Scientist: The target is pyruvate synthase subunit PorC: MIEIRFHGRGGQGAVTAAEILAKAAFYDGKYSQAFPFFGVERRGAPVLAFVRIDNKPIRIRYQVYKPNYVIVLDDKLVESVDVFKGLHEPAVVVINSKNEIKKEGVKIYSVDATNIALETLGSPIVNTAMLGAFVGATKIIKLDSLIKAIKNSFKDKIGEKNAKAAVKGYESVVG

The starting minibinder is: MTEEERIELQLEEAGISAFSYYEEYGEKAIERMAEVIKDDKDFQELYKEIAKFFKEKLKDKEKAKFFEKFLKRVKELQ

Computed backbone of the complex, before any changes:
């Protein structure tokens, strides 16, 4: 079982990103679930979302305490939230930041997803660029399955722009 | 969730993201965003839809003023 935790702020699309990733896992022939941890939405407030992926049905529904992977949509959260809490092998983090971030025992991919989102979407909404980077860093899901999930989650032209954002995010970590 | 509700959630998320960027960086955020979209009619139409949604549907005066200021800057750069 693969367990993934998203960190974002209210309105940054962490829940939407988790739902897209779970849908992508389904298109990749896997079982998946996505859910928020906490329903209190405020401007600037931390928000969690979780994804589980497995080759067999997922029977547990509690929050993810020991994620294999963490996706951080806003690097400002590192100052107020322990985004590394409970992280264990393979211990990969993908974070939206212009800056290189280092943590002993953790493989961290820093991606300027805000710039990617501005160039591709005209908006600094980073969730699809960050999903692309995550798939590129971990390879747990095919890029084609992610693109299909994105195009099925957004209206026509917006879906194409979000797919482009995801491709750019993917390319930023694989070269 | 209906397709309309899903579209409205997407408009809200994009708008809150833009406003959060503005809250962090001020006028530099407006300049950066306006430079990106000044020559892209699809993004300009998207932001007009977002502005309308926050003003008319959500009745969020603070964010509506931000989008008005941002779209005005886009026109100035054309």
């Amino acid at each position: 079982m693969i367990e993934i935790r998203f960190h974002g702020r209210g309105g940054q699309g962490a829940v939407t990103a988790a739902e897209i990733l779970a849908k992508a896992a389904f298109y990749d022939g896997k079982y998946s679930q996505a859910f928020p941890f906490f329903g209190v939405e405020r401007r600037g407030a931390p928000v969690l979302a979780f994804v589980r992926i497995d080759n067999k049905p997922i029977r547990i529904r509690y929050q993810v305490y020991k994620p294999n992977y963490v996706i951080v949509l806003d690097d400002k959260l590192v100052e107020s939230v322990d985004v590394f809490k409970g992280l264990h092998e393979p211990a990969v983090v993908v974070i939206n930041s212009k800056n290189e971030i280092k943590k002993e025992g953790v493989k961290i991919y820093s991606v300027d997803a805000t710039n990617i989102a501005l160039e591709t979407l005209g908006s600094p909404i980073v969730n699809t660029a960050m999903l692309g980077a995550f798939v590129g860093a971990t390879k747990i899901i095919k890029l084609d399955s992610l693109i299909k999930a994105i195009k099925n989650s957004f209206k026509d032209k917006i879906g194409e722009k979000n797919a482009k954002a995801a491709v750019k995010g993917y390319e930023s970590v694989v070269g | 969730m209906t397709e309309e509700e899903r579209i409205e959630l997407q408009l809200e998320e994009a708008g809150i993201s833009a406003f959060s960027y503005y809250e962090e960086y001020g006028e530099k955020a407006i300049e950066r965003m306006a430079e990106v979209i000044k020559d892209d009619k699809d993004f300009q139409e998207l932001y007009k839809e977002i502005a309308k949604f926050f003003k008319e549907k959500l009745k969020d005066k603070e964010k509506a003023k931000f989008f008005e200021k941002f779209l005005k800057r886009v026109k100035e750069l054309q």

The structures and binding effects are all predictions, not measurements, and may be mistaken.

What does the first trial, R32K+I37L+E62K, do?

Colleague: The modelled interface is essentially unchanged, so the start remains the incumbent. In binder helix 2, K32 still rests against target L118 but loses arginine's hydrogen bond to target N115, while L37 meets target G122 as isoleucine does. In helix 4, E62K removes only a marginal contact with target R43. The helix 2 mutations preserve charge and hydrophobic character, which may explain the tolerance.

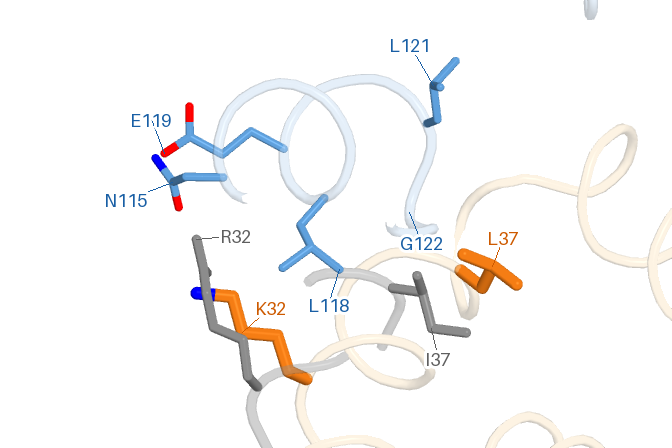
R32K and I37L near target N115, L118 and G122, with old side chains gray, new ones orange and target residues blue. Throughout, dashed lines are the polar contacts of just the one model drawn; the description keeps to bonds found in a majority of the models.

Scientist: What about I7L+Y21T+V36L?

Colleague: It is predicted to bind far worse. In the incumbent, helix 1's Y21 lies against target L118 and P124, binder V36 touches target L118 and G122, and binder I7 has no stable partner. Losing the aromatic ring may uncover that hydrophobic patch, but the variant cannot be placed reliably, and no mutation is isolated.

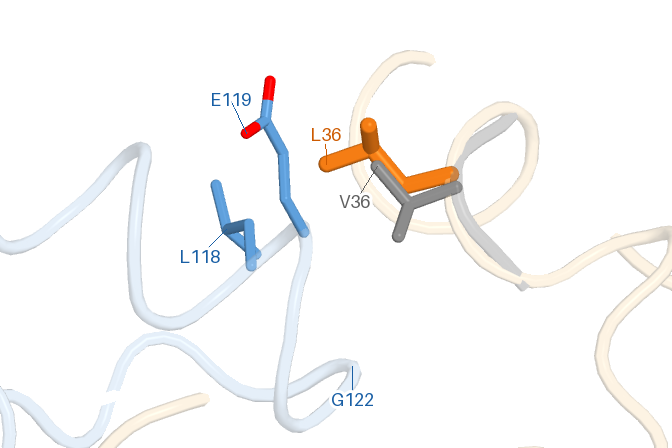
V36L near target L118, E119 and G122, with the variant superimposed on the incumbent's pose.

Scientist: How does R6E+Y25W+L46H fare?

Colleague: The modelled interface deteriorates, leaving the binder's position uncertain. Originally, binder R6 hydrogen-bonds to the backbone of target S153, L46 in helix 3 contacts target I158, and binder Y25 makes no lasting contact. Glutamate cannot donate a hydrogen bond as arginine does, which could contribute.

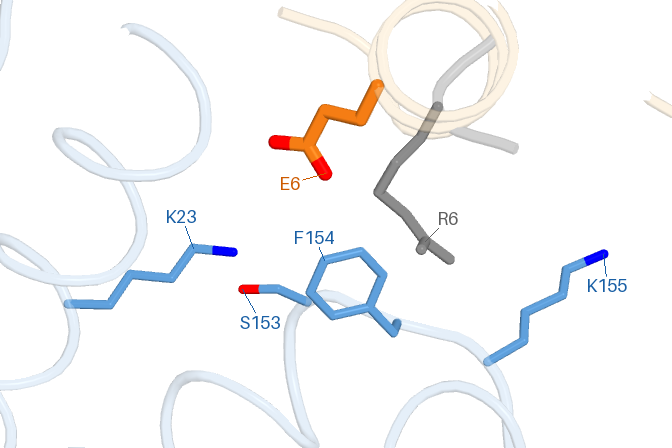
R6E beside target K23, S153, F154 and K155.

Scientist: And Q10I+I37K+D40I?

Colleague: That combination is predicted to be very harmful, with no dependable bound arrangement. Isoleucines can reproduce neither binder Q10's hydrogen bond to the target S153 backbone nor the salt bridge from binder loop residue D40 to target K161. I37K also puts a charge where a hydrophobic side chain meets target G122. Any of these might matter.

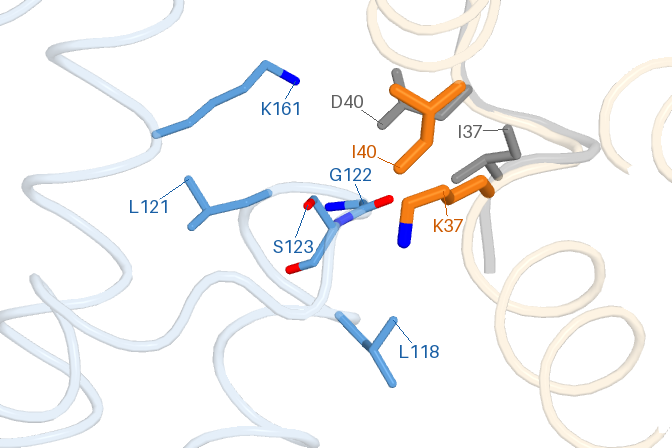
I37K and D40I near target L121, G122 and K161, with the variant overlaid on the incumbent's pose.

Scientist: What happens with L46H alone?

Colleague: It is predicted to bind better and becomes the incumbent. Histidine contacts target I158, as leucine does. Elsewhere, binder E49 gains a salt bridge to target K155, and binder M33 takes over from I37 against target G122. The benefit may come from a small shift in how the binder sits. It also suggests that the earlier loss with R6E+Y25W+L46H involves the other mutations.

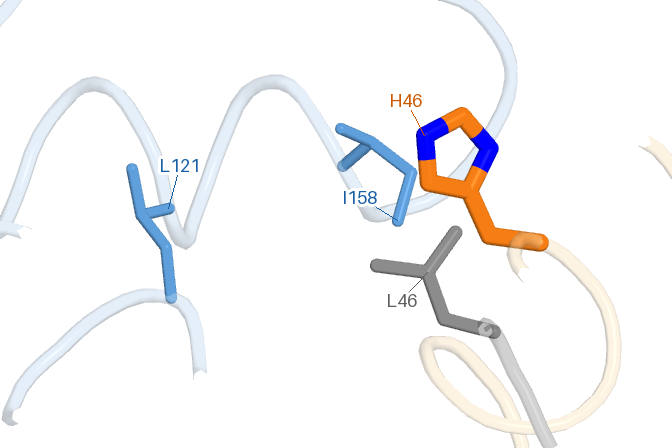
L46H beside target L121 and I158.

Scientist: With H46 in place, what does Y47Q do?

Colleague: The modelled interface deteriorates sharply. Y47, in binder helix 3, hydrogen-bonds to target S123 and the backbone of G122, whereas glutamine finds no consistent partner. Binder M33 also loses target G122, and binder F43 loses target L121 and I158. In this setting, tyrosine seems to support the surrounding contacts.

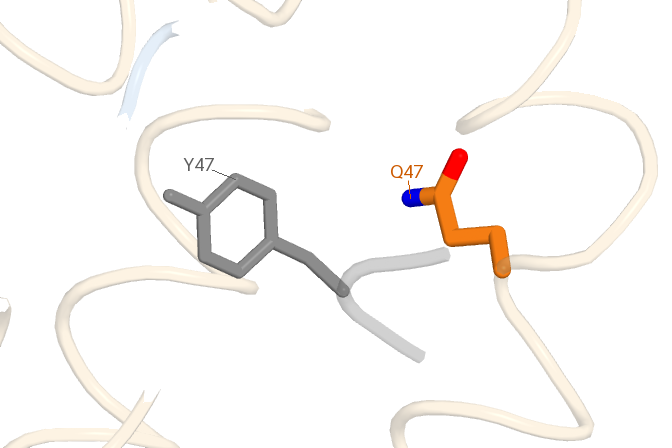
Y47Q, with the old binder superimposed on the new pose and no target residue near enough to draw.

Scientist: How about L9S+A14S+R32E?

Colleague: Predicted binding is much worse, and the new contacts are unclear. In the incumbent's helix 1, L9 sits against target V15 and A14 grazes target S123, while helix 2's R32 lies on target L118. The trial shrinks a hydrophobic side chain, adds polarity and reverses a charge together, so their effects cannot be separated.

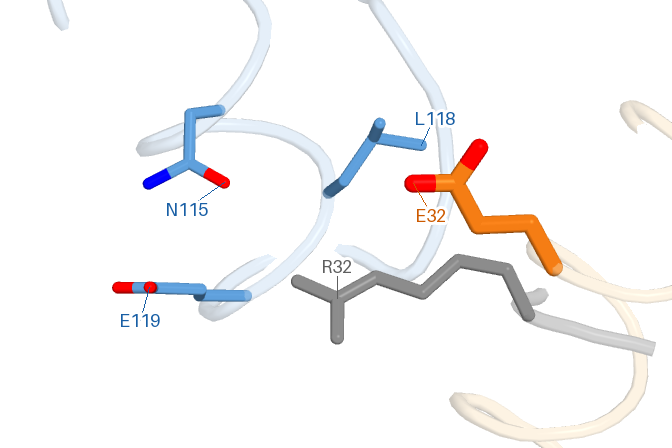
R32E, from the combined variant, near target N115, L118 and E119.

Scientist: And R32E by itself?

Colleague: Even alone, it is predicted to be very harmful. Glutamate only brushes target L118, and binder M33 loses target G122. A shorter side chain probably covers the leucine less well, and its negative charge may be unwelcome near target E119. This mutation could suffice to explain the previous trial, without clearing the serines.

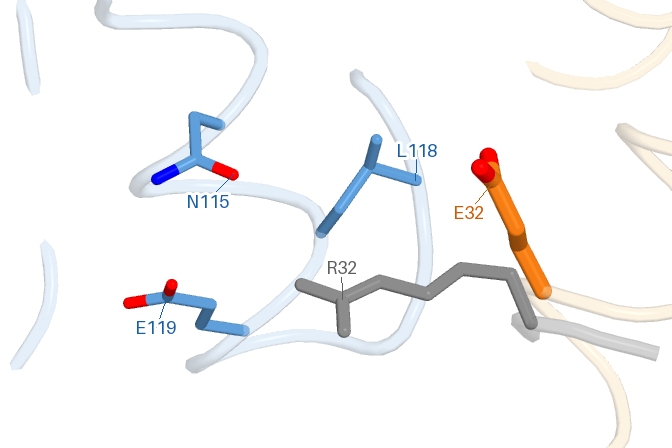
R32E alone beside target N115, L118 and E119.

Scientist: What comes of A18V+I37H+E49Q?

Colleague: The modelled interface deteriorates greatly, and no clear binding geometry emerges. Binder A18 lightly touches target S123 and P124 in the incumbent, as binder I37 does target L121 and G122. Valine's extra bulk or histidine's polar ring might fit poorly there, while neutral Q49 cannot keep the salt bridge to target K155.

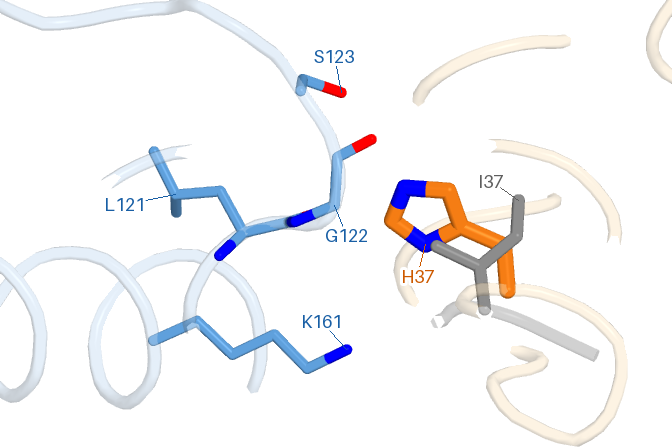
I37H near target L121, G122, S123 and K161.

Scientist: What about M1R+E13T+M33H?

Colleague: This variant is predicted to bind far worse and has no trustworthy placement. The incumbent's E13, in helix 1, fits against target loop residues G11 and G13 and hydrogen-bonds to target T16. Threonine may be too short for that. However, the trial also alters binder M33, against target G122, and binder M1, which skims target E19.

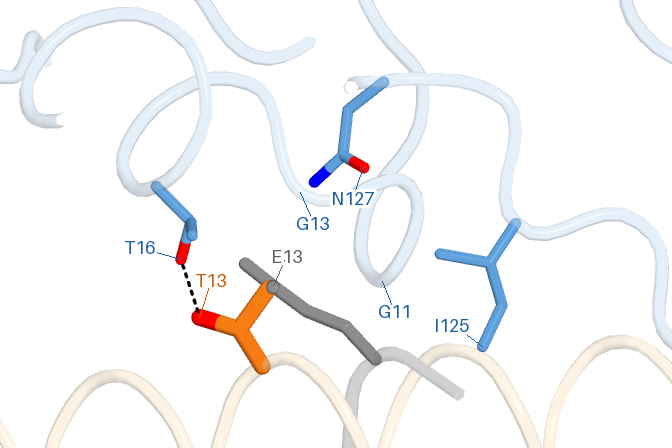
E13T among target G11, G13, T16, I125 and N127.

Scientist: How does E13M do?

Colleague: It too is predicted to be very harmful, with its contacts unresolved. Methionine has the length but lacks the carboxylate. I infer that this glycine-rich stretch and target T16 favor a polar, hydrogen-bond-accepting group over hydrophobic bulk.

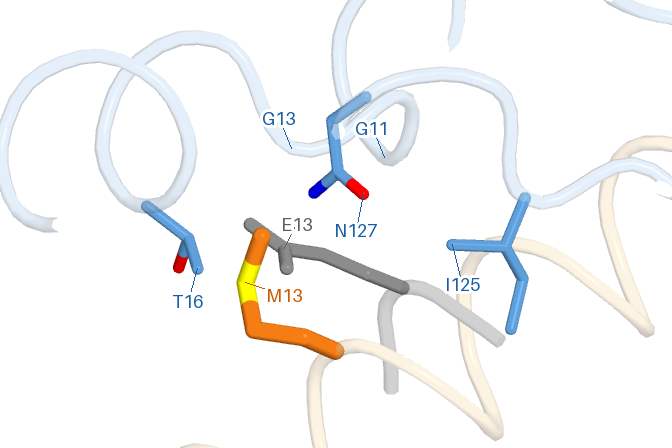
E13M among target G11, G13, T16, I125 and N127.

Scientist: And D42L?

Colleague: It is predicted to be harmless but no real gain, so the incumbent keeps D42. In binder helix 3, aspartate leans on target K157, while leucine also reaches target I158 and K161. Binder I37 replaces M33 against target G122. Touching more of the target evidently need not improve the prediction.

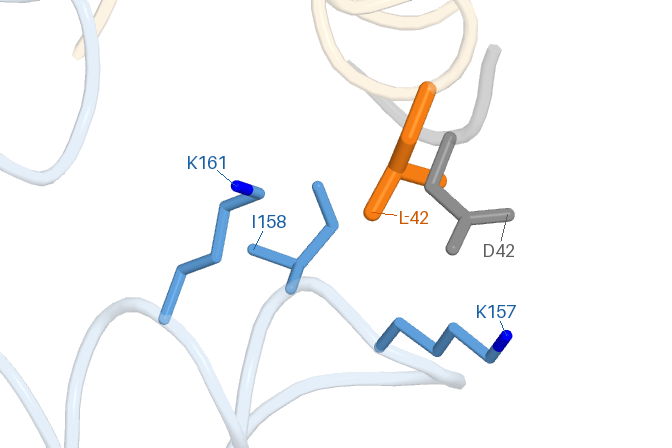
D42L beside target K157, I158 and K161.

Scientist: What does R32Y give?

Colleague: A large deterioration of the modelled interface. Tyrosine still contacts target L118, but binder M33 loses target G122, as it does with R32E. Since lysine is tolerated in the first trial, position 32 seems to favor a long, flexible, positive side chain, although the contacts alone do not explain so large a drop.

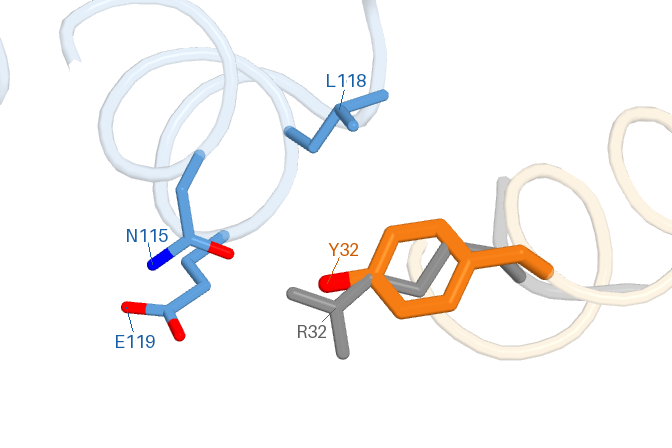
R32Y near target N115, L118 and E119.

Scientist: How about R6F+F43L+Y47Q?

Colleague: The modelled interface improves greatly, making this the incumbent. Binder R6, which by now forms a salt bridge with target E19, gives way to a ring lying against target T16, E19, I20 and S153. In helix 3, L43 keeps phenylalanine's contacts with target L121 and K161 but not I158. Binder Q47 loses tyrosine's hydrogen bonds and only grazes target S123.

Y47Q is predicted to be very harmful alone, so context matters. F6 may supply a hydrophobic anchor, or the smaller L43 may let helix 3 settle without tyrosine, but no variant isolates either.

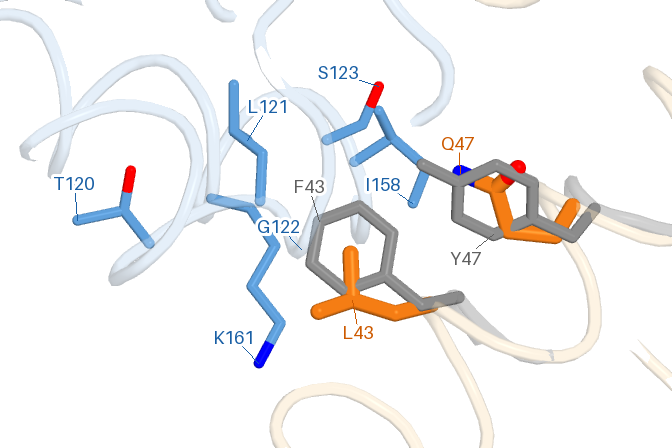
F43L and Y47Q near target L121, G122, S123, I158 and K161.

Scientist: What does M33N do on that background?

Colleague: It is predicted to bind worse, so M33 stays. From binder helix 2, methionine spans target G122 and S123, whereas asparagine reaches only G122. The shorter, polar side chain probably covers this loop less effectively.

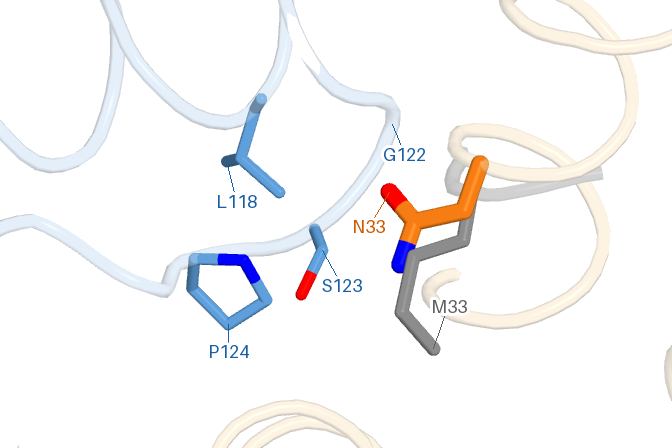
M33N beside target L118, G122, S123 and P124.

Scientist: Which design is best overall?

Colleague: The one carrying R6F+F43L+L46H+Y47Q, predicted to bind far better than the start: MTEEEFIELQLEEAGISAFSYYEEYGEKAIERMAEVIKDDKDLQEHQKEIAKFFKEKLKDKEKAKFFEKFLKRVKELQ

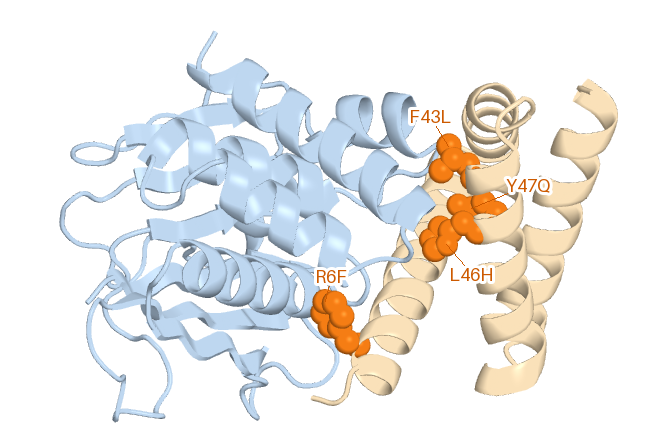
The final complex, with the target pale blue, the binder pale orange and side chains differing from the start as orange spheres.

Scientist: So what does this target want from a binder?

Colleague: Along binder helix 1, the predictions favor glutamate at 13, against target G11, G13 and T16. The best design also has an aromatic F6 against target T16 and I20, polar Q10 and S17 bonding to the target backbone at S153 and G11, and aromatic Y21 over target L118 and P124, though none of these is tested alone.

In helix 2, they favor a long positive side chain at 32, by target N115 and L118, and methionine at 33, across target G122 and S123. In helix 3, they prefer histidine to leucine at 46, against target I158, alongside hydrophobic L43 on target L121. The binder's acidic E24, D40, D42 and E49 pair with target K76, K161, K157 and K155, respectively.

The predictions argue against methionine at binder position 13, glutamate or tyrosine at 32, asparagine at 33, and Y47Q without its accompanying mutations.